# Mutating a minibinder against a Pseudomonas cupin

The target was a Cupin 2 conserved barrel domain-containing protein from Pseudomonas. Its binding site combined strands bearing hydrophobic and charged side chains with a loop near the end of the chain.

Target sequence: MKAIPIQAVLDGIPKPHPFAPACAELQPVAPFQPGPATVQLGHLDGEGPWQRHPEGDALLQVLEGEMEISLLAVIGLVREPLPAGSLYVVPRGLWYRLEAKAASILAVLPEKGESERSAYPLRVERSA

Starting binder, 90 residues: SSEDELEIMIQLRNIHILQMEKLKAFKAAVKSGEFNKEVRKAFKAFVKKSRADYKEAKKKLKEQGGKKALKLLKEERKKLDKLIKEIEAN

Predicted complex (target, then binder):
Amino acid sequence: MKAIPIQAVLDGIPKPHPFAPACAELQPVAPFQPGPATVQLGHLDGEGPWQRHPEGDALLQVLEGEMEISLLAVIGLVREPLPAGSLYVVPRGLWYRLEAKAASILAVLPEKGESERSAYPLRVERSA
Amino acid sequence: SSEDELEIMIQLRNIHILQMEKLKAFKAAVKSGEFNKEVRKAFKAFVKKSRADYKEAKKKLKEQGGKKALKLLKEERKKLDKLIKEIEAN
């Protein structure tokens, strides 16, 4: 899982010419299966809580500022810088935490989510 | 399940890495003479929250019956506490 540098990707895609047929179809850059989800905007400064979305992928796009994501993946700890103009897809079911210096973000977040303020996002199975 | 416990243990190690990095940053500030009033306040807040989070995690693991994960949590806590004590001594 890796940040997608939007402008660098766009620079590699041919631009349409005014006197040519319509440009090629949009290019896929990442798989993304959010399920029922909302588009959200917000500001983050400092360290957010651990979050996860058990039933869908999340998309994060950094509009301004600097951000870092910590992801508790099965293969190990992922830490990824998310500079302004980058896009990141968080796979379903994984705990992630954002830390920022005055960042503005656009997110597509699954409707179902869990948030944990503890350093240990250990979810105890609840009794039925 | 033993598979659930293994996943928890992997995540505990990852969380431990993040916590140690924060403590090492505080220790670096002490060593460089940059452990000023604001940094000291942040350190005290980190320690207070870290202790509360540990107690909550320990309770949850005891309820789940994950003996190996609980042992790992306790072992990692000892390492964090040792570093905290070193920082507090300065």

All structures and binding outcomes here were computed, not measured. Each step mutated the reference, meaning the best design up to that point.

## Step 1: Q19K and Q64R

Predicted affinity with Q19K and Q64R fell far below the reference. Binder Gln19 in helix 1 had hydrogen-bonded to target Tyr120, while Gln64 in helix 2 only grazed target Arg123 and Val124. The variant could not be placed reliably, so loss of that bond was only a possible cause.

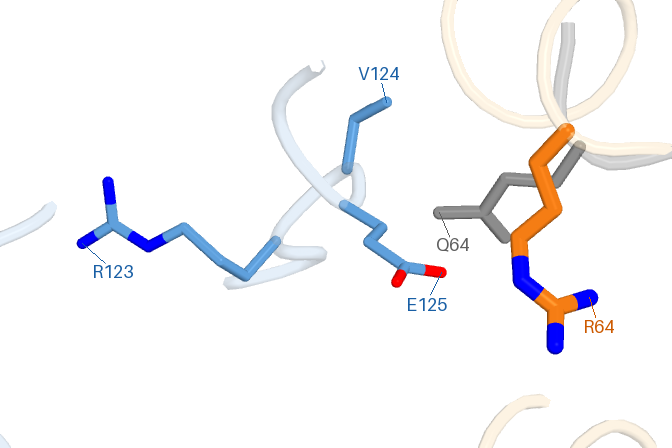
Q64R overlaid on the reference pose near target Arg123, Val124 and Glu125, with the old side chain gray, the new one orange and target residues blue. Throughout, dashed lines are the polar contacts of just the one model drawn; the discussion ignores those that don't recur across predictions.

## Step 2: E21Y and Q64R

When E21Y and Q64R were introduced, modelled binding declined sharply. Binder Glu21 in helix 1 had formed a salt bridge with target Arg79, which neutral tyrosine could not reproduce. Q64R may also have contributed.

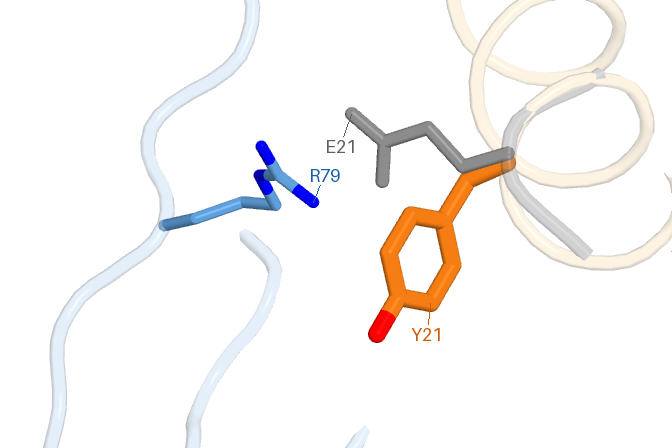
E21Y overlaid on the reference pose beside target Arg79.

## Step 3: N14A and D53Y

For predicted binding, N14A with D53Y was highly detrimental. Binder Asn14 in helix 1 had rested against target Gly76 and Leu77, hydrogen-bonding to the latter's backbone. Binder Asp53 in helix 2 had lain along target Ser118, Ala119 and Tyr120, bonding to the Ala119 backbone. Such bonds depend on precise geometry, which either mutation could have disturbed.

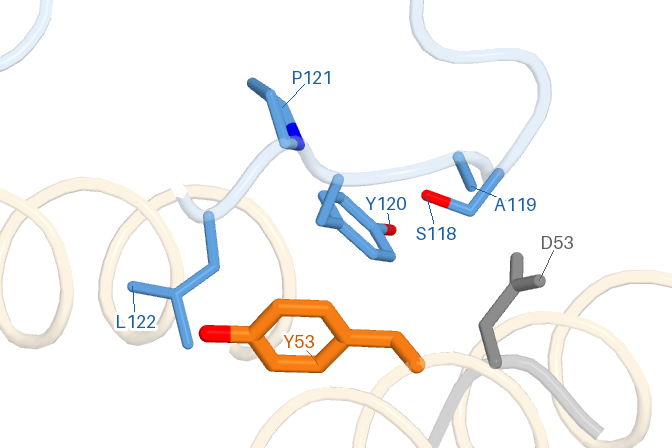
D53Y beside the target loop from Ser118 to Leu122.

## Step 4: K22H and L73K

Computed affinity dropped steeply with K22H and L73K. Binder Lys22 in helix 1 had made salt bridges with target Glu47 and Glu99, and Leu73 in helix 3 had touched target Tyr120. The shorter, mostly neutral histidine probably suited the acids poorly, while lysine brought charge to a hydrophobic contact.

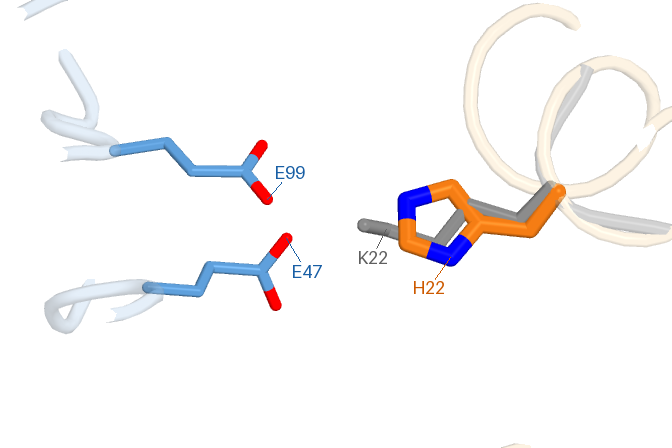
K22H overlaid on the reference pose near target Glu47 and Glu99.

## Step 5: D53A and E63S

With D53A and E63S in the reference, predicted binding weakened greatly. Alanine lacked the carboxylate that binder Asp53 had offered the target backbone at Ala119. Binder Glu63 in helix 2 had no lasting target contact, making D53A the likelier cause, although it was not tested alone.

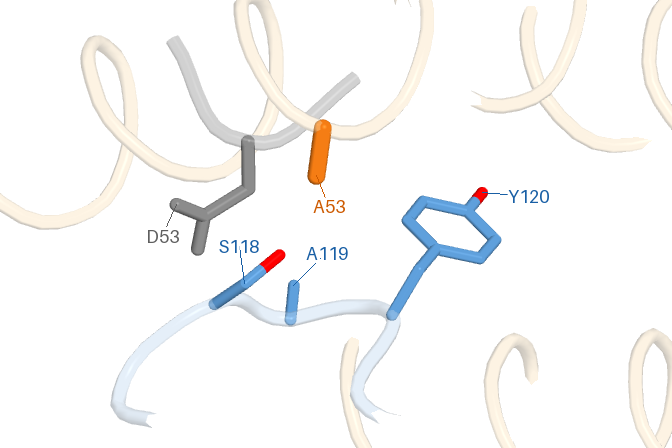
D53A with target Ser118, Ala119 and Tyr120.

## Step 6: I15L and A29K

As far as modelled binding went, I15L with A29K was beneficial. Binder Leu15 kept isoleucine's contacts with target Leu72, Tyr120 and Pro121 and added Trp50, while binder Leu12 gained target Leu122. Position 29, also in helix 1, had no persistent contact before or after.

Leucine branches farther from the backbone than isoleucine and may have fitted this hydrophobic patch better, though the mutations were not separated. Both entered the reference.

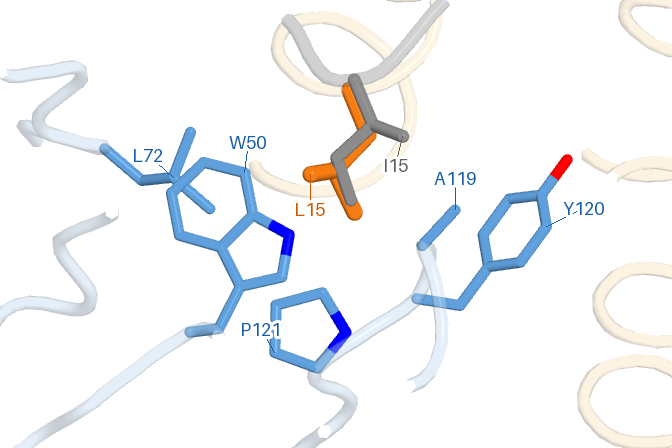
I15L among target Trp50, Leu72, Tyr120 and Pro121.

## Step 7: D53S and Q64D

Predicted affinity with D53S and Q64D declined from the new reference. There, binder Gln64 had hydrogen-bonded to the backbone of target Arg123 and touched Val124, while binder Asp53 still bonded to target Ala119. Both replacements were shorter and may have fallen out of reach, but no dependable pose showed this.

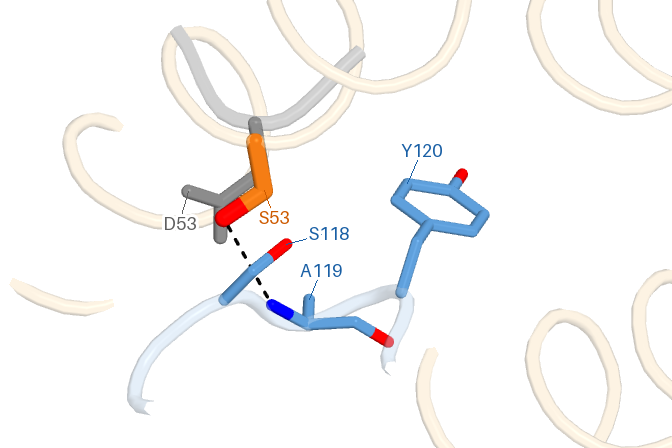
D53S with target Ser118, Ala119 and Tyr120.

## Step 8: Q19M and D53E

When Q19M and D53E were introduced, computed binding fell sharply. Methionine lacked the amide that binder Gln19 had presented to target Tyr120. Glutamate kept the charge at binder position 53 but added a carbon, possibly too much length for the target loop.

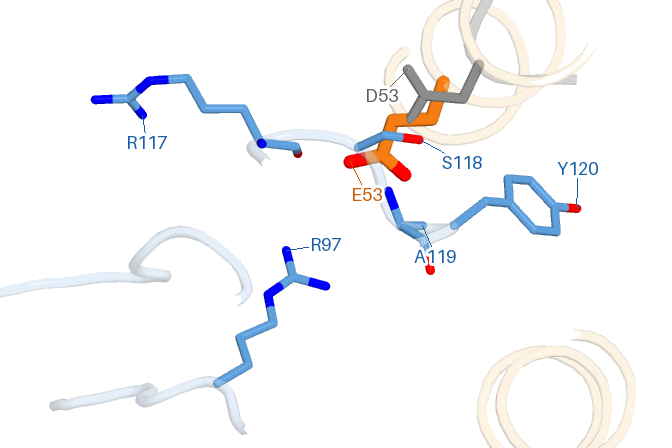
D53E near target Arg97 and Arg117 through Tyr120.

## Step 9: E21V and D53R

E21V with D53R was strongly detrimental to predicted binding. Valine removed the binder's acidic partner for target Arg79, and arginine put a long, positive side chain where aspartate had met the target backbone. Either could have explained the loss.

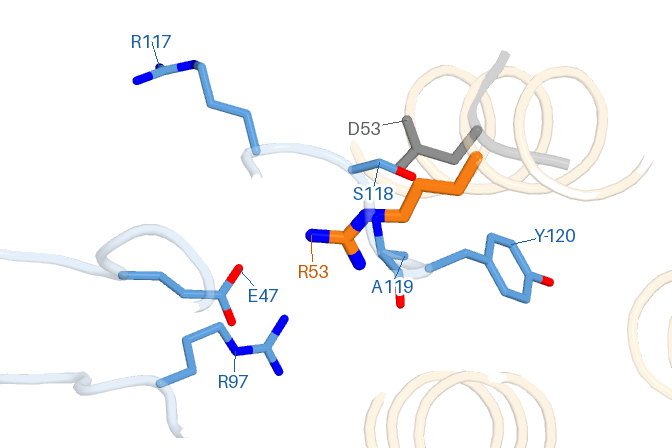
D53R overlaid on the reference pose near target Glu47, Arg97 and Arg117 through Tyr120.

## Step 10: L18K

Modelled affinity fell far below the reference with L18K alone. Binder Leu18 in helix 1 had nestled against target Trp50, Ser70, Leu77 and Arg79. Lysine would presumably have had to bury its charge among hydrophobic groups, close to a positive arginine.

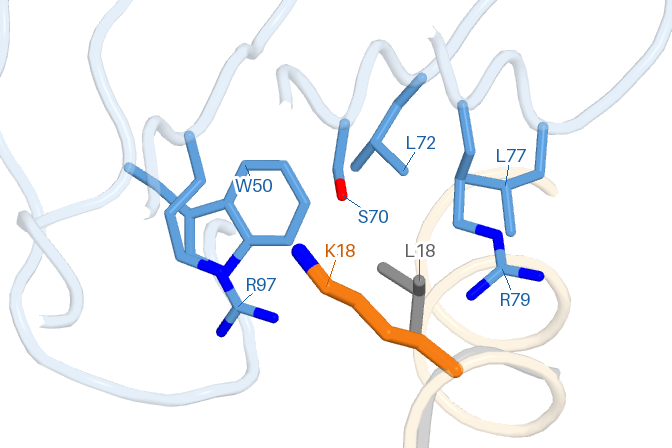
L18K overlaid on the reference pose among target Trp50, Ser70, Leu77 and Arg79.

## Step 11: N14D and L15G

Once N14D and L15G were introduced, predicted binding declined steeply. Glycine removed the binder side chain that had touched target Trp50, Leu72, Tyr120 and Pro121, and may have loosened the helix. Aspartate added charge where binder Asn14 had met target Gly76 and Leu77.

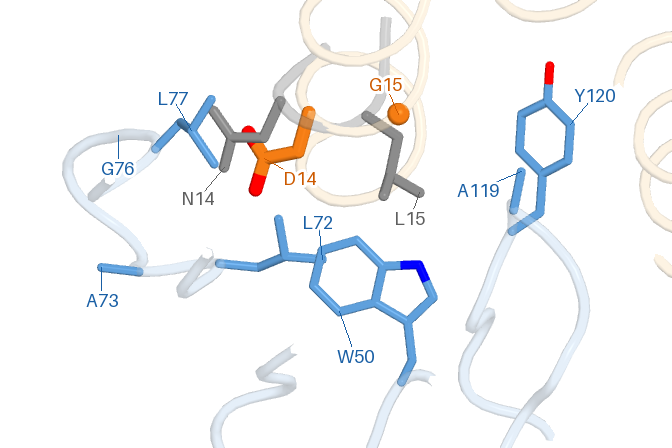
L15G and N14D overlaid on the reference pose near target Trp50, Leu72, Gly76, Leu77 and Tyr120.

## Step 12: E76Q

For computed binding, E76Q was beneficial. Binder position 76 in helix 3 made no sustained target contact as either acid or amide. Elsewhere, binder Ile8 gained a contact with target Val124, but the contacts did not explain how removing the charge helped. E76Q was carried forward.

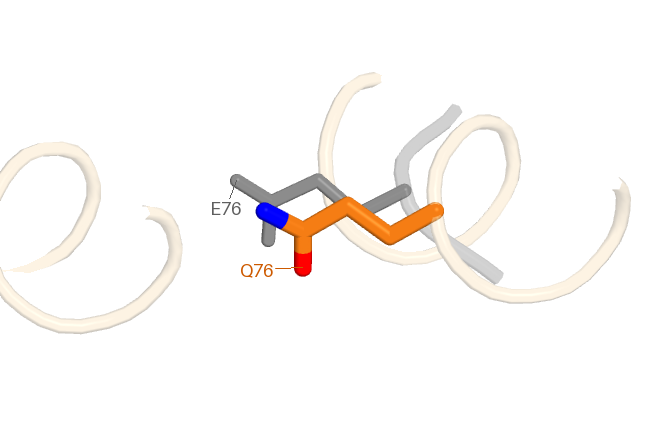
E76Q, with no target residue near enough to draw.

## Step 13: I17T and E21L

Predicted affinity showed a large decline with I17T and E21L. Binder Ile17 in helix 1 had leaned on target Leu77, and threonine offered less hydrophobic surface. Leucine at binder position 21, like tyrosine and valine earlier, could not form the salt bridge with target Arg79.

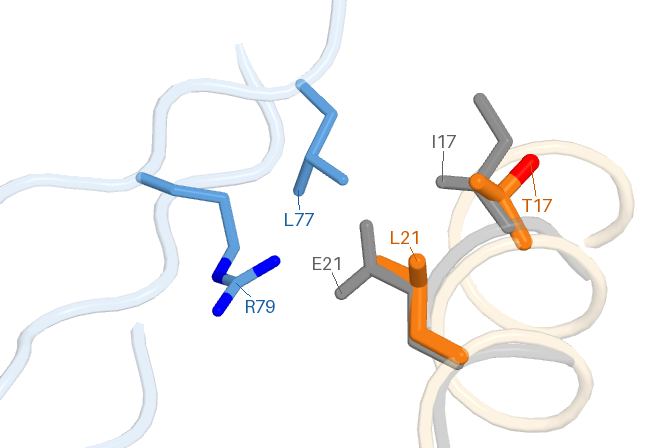
E21L and I17T overlaid on the reference pose beside target Leu77 and Arg79.

## Step 14: I10K and L15V

When I10K and L15V were introduced into helix 1, modelled binding declined. Binder Ile10 had only brushed target Val74, and lysine found no regular partner. Binder Val15 touched target Ala119 and Tyr120 but lost Trp50, Leu72 and Pro121, suggesting that valine was too short.

Binder Ile8 also lost target Val124, and binder Asn14 lost target Gly76. A new salt bridge from binder Lys60 to target Glu116 evidently did not compensate.

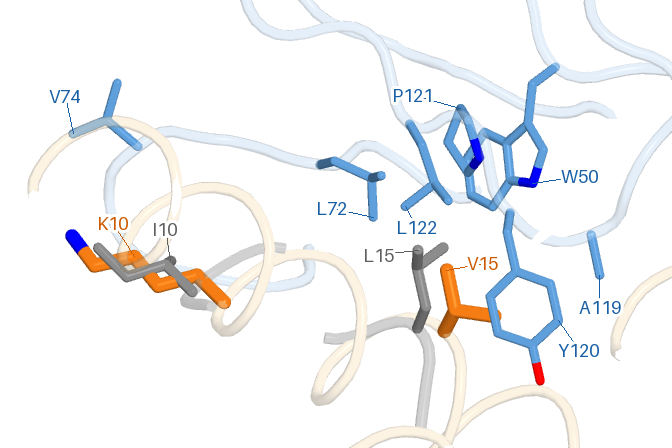
L15V and I10K near target Trp50, Leu72, Val74 and Ala119 through Leu122.

## Step 15: N14W

In terms of predicted binding, N14W was severely detrimental. Binder Asn14 had sat against target Gly76 and Leu77. Such a close approach to the strand probably left too little room for tryptophan, although the variant's placement was uncertain.

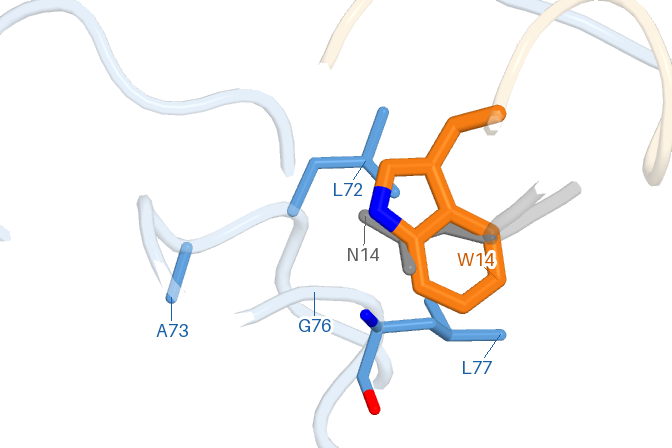
N14W beside target Leu72, Ala73, Gly76 and Leu77.

## Step 16: E7Q

Computed affinity with E7Q showed essentially no departure from the reference. Neither glutamate nor glutamine at this helix 1 position engaged the target consistently, and the reference stayed unchanged.

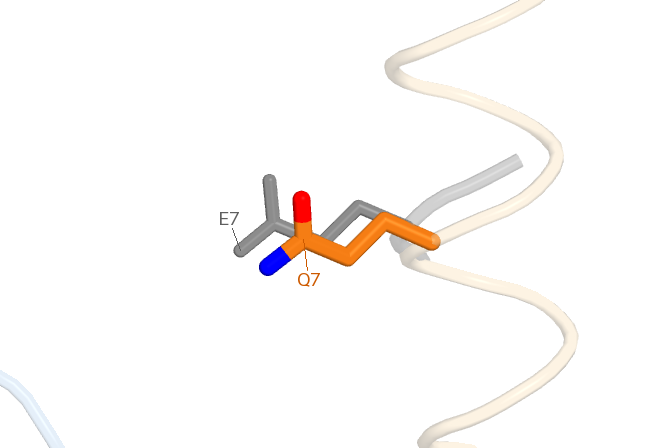
E7Q, with no target residue close enough to show.

## Step 17: I8S and L12V

With I8S and L12V introduced, predicted binding dropped greatly. In helix 1, binder Ile8 had covered target Val124, and binder Leu12 had contacted target Tyr120 and Leu122. Both replacements were smaller, and serine was polar, so they probably weakened hydrophobic packing along the loop.

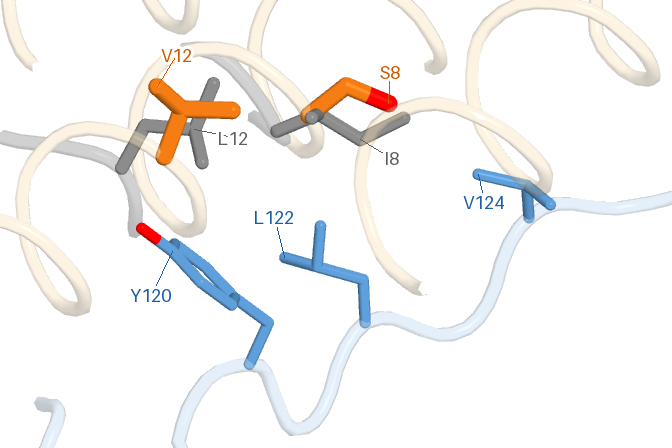
L12V and I8S overlaid on the reference pose near target Tyr120, Leu122 and Val124.

## Step 18: E7Q and Q11N

As far as modelled binding went, E7Q with Q11N was beneficial. In helix 1, binder Gln11 had only skimmed target Leu122, whereas Asn11 settled against target Leu72, and binder Gln7 now reached target Val124. Binder Asp4 and Lys60 gained target Val124 and Leu122, respectively. Binder Lys22 lost its bridge to target Glu99, and binder Gln64 lost target Val124.

Since E7Q alone had been neutral, the shorter amide at position 11 probably mattered, by itself or together with Gln7. Both mutations were kept.

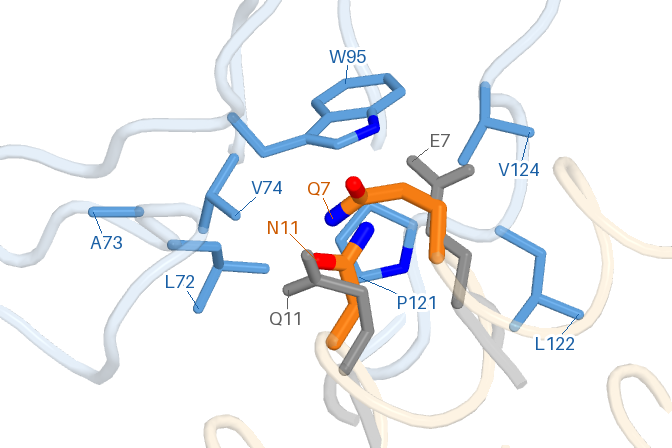
Q11N and E7Q near target Leu72, Trp95, Leu122 and Val124.

## The design with E7Q, Q11N, I15L, A29K and E76Q

The best design carried these five mutations. Its predicted binding was far better than that of the starting binder, and its interface was modelled with confidence.

Final sequence: SSEDELQIMINLRNLHILQMEKLKAFKAKVKSGEFNKEVRKAFKAFVKKSRADYKEAKKKLKEQGGKKALKLLKEQRKKLDKLIKEIEAN

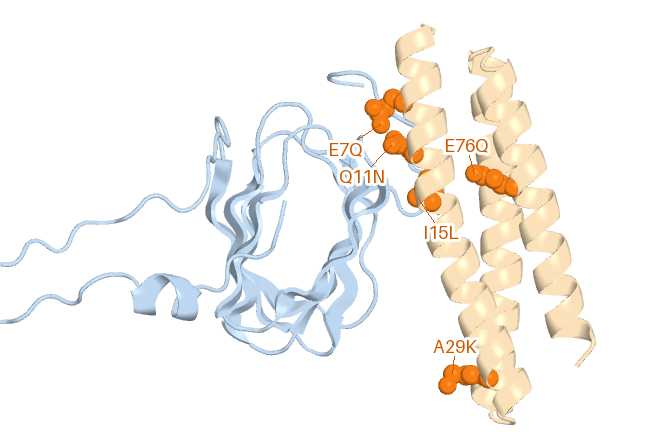
The final complex, with the target pale blue, the binder pale orange and side chains that differ from the start as orange spheres.

## What the predictions favored

The predictions favored a hydrophobic face on binder helix 1. Leu15 and Leu18 shared target Trp50, Ile17 met target Leu77, and Ile8 met target Val124. Target Tyr120 drew contacts from all three helices, including binder Leu12, Leu15, Ala57 and Leu73.

Around this core, the favored binder had compact amides at positions 11 and 14, against target Leu72 and Leu77, and Gln19 bonded to target Tyr120. Binder Asp53 bonded to the target backbone at Ala119, while an acid at position 21 and a base at position 22 paired with target Arg79 and Glu47. Every variant replacing binder Gln19, Glu21, Lys22 or Asp53 fared worse, though each carried a second mutation.

The predictions argued most directly against lysine at binder position 18 and a bulky ring at position 14. The paired mutations also suggested avoiding smaller side chains on the hydrophobic face. Predicted gains came with subtle changes of shape or charge at the interface, and with mutations outside it, that left the hydrophobic core and most polar partners in place.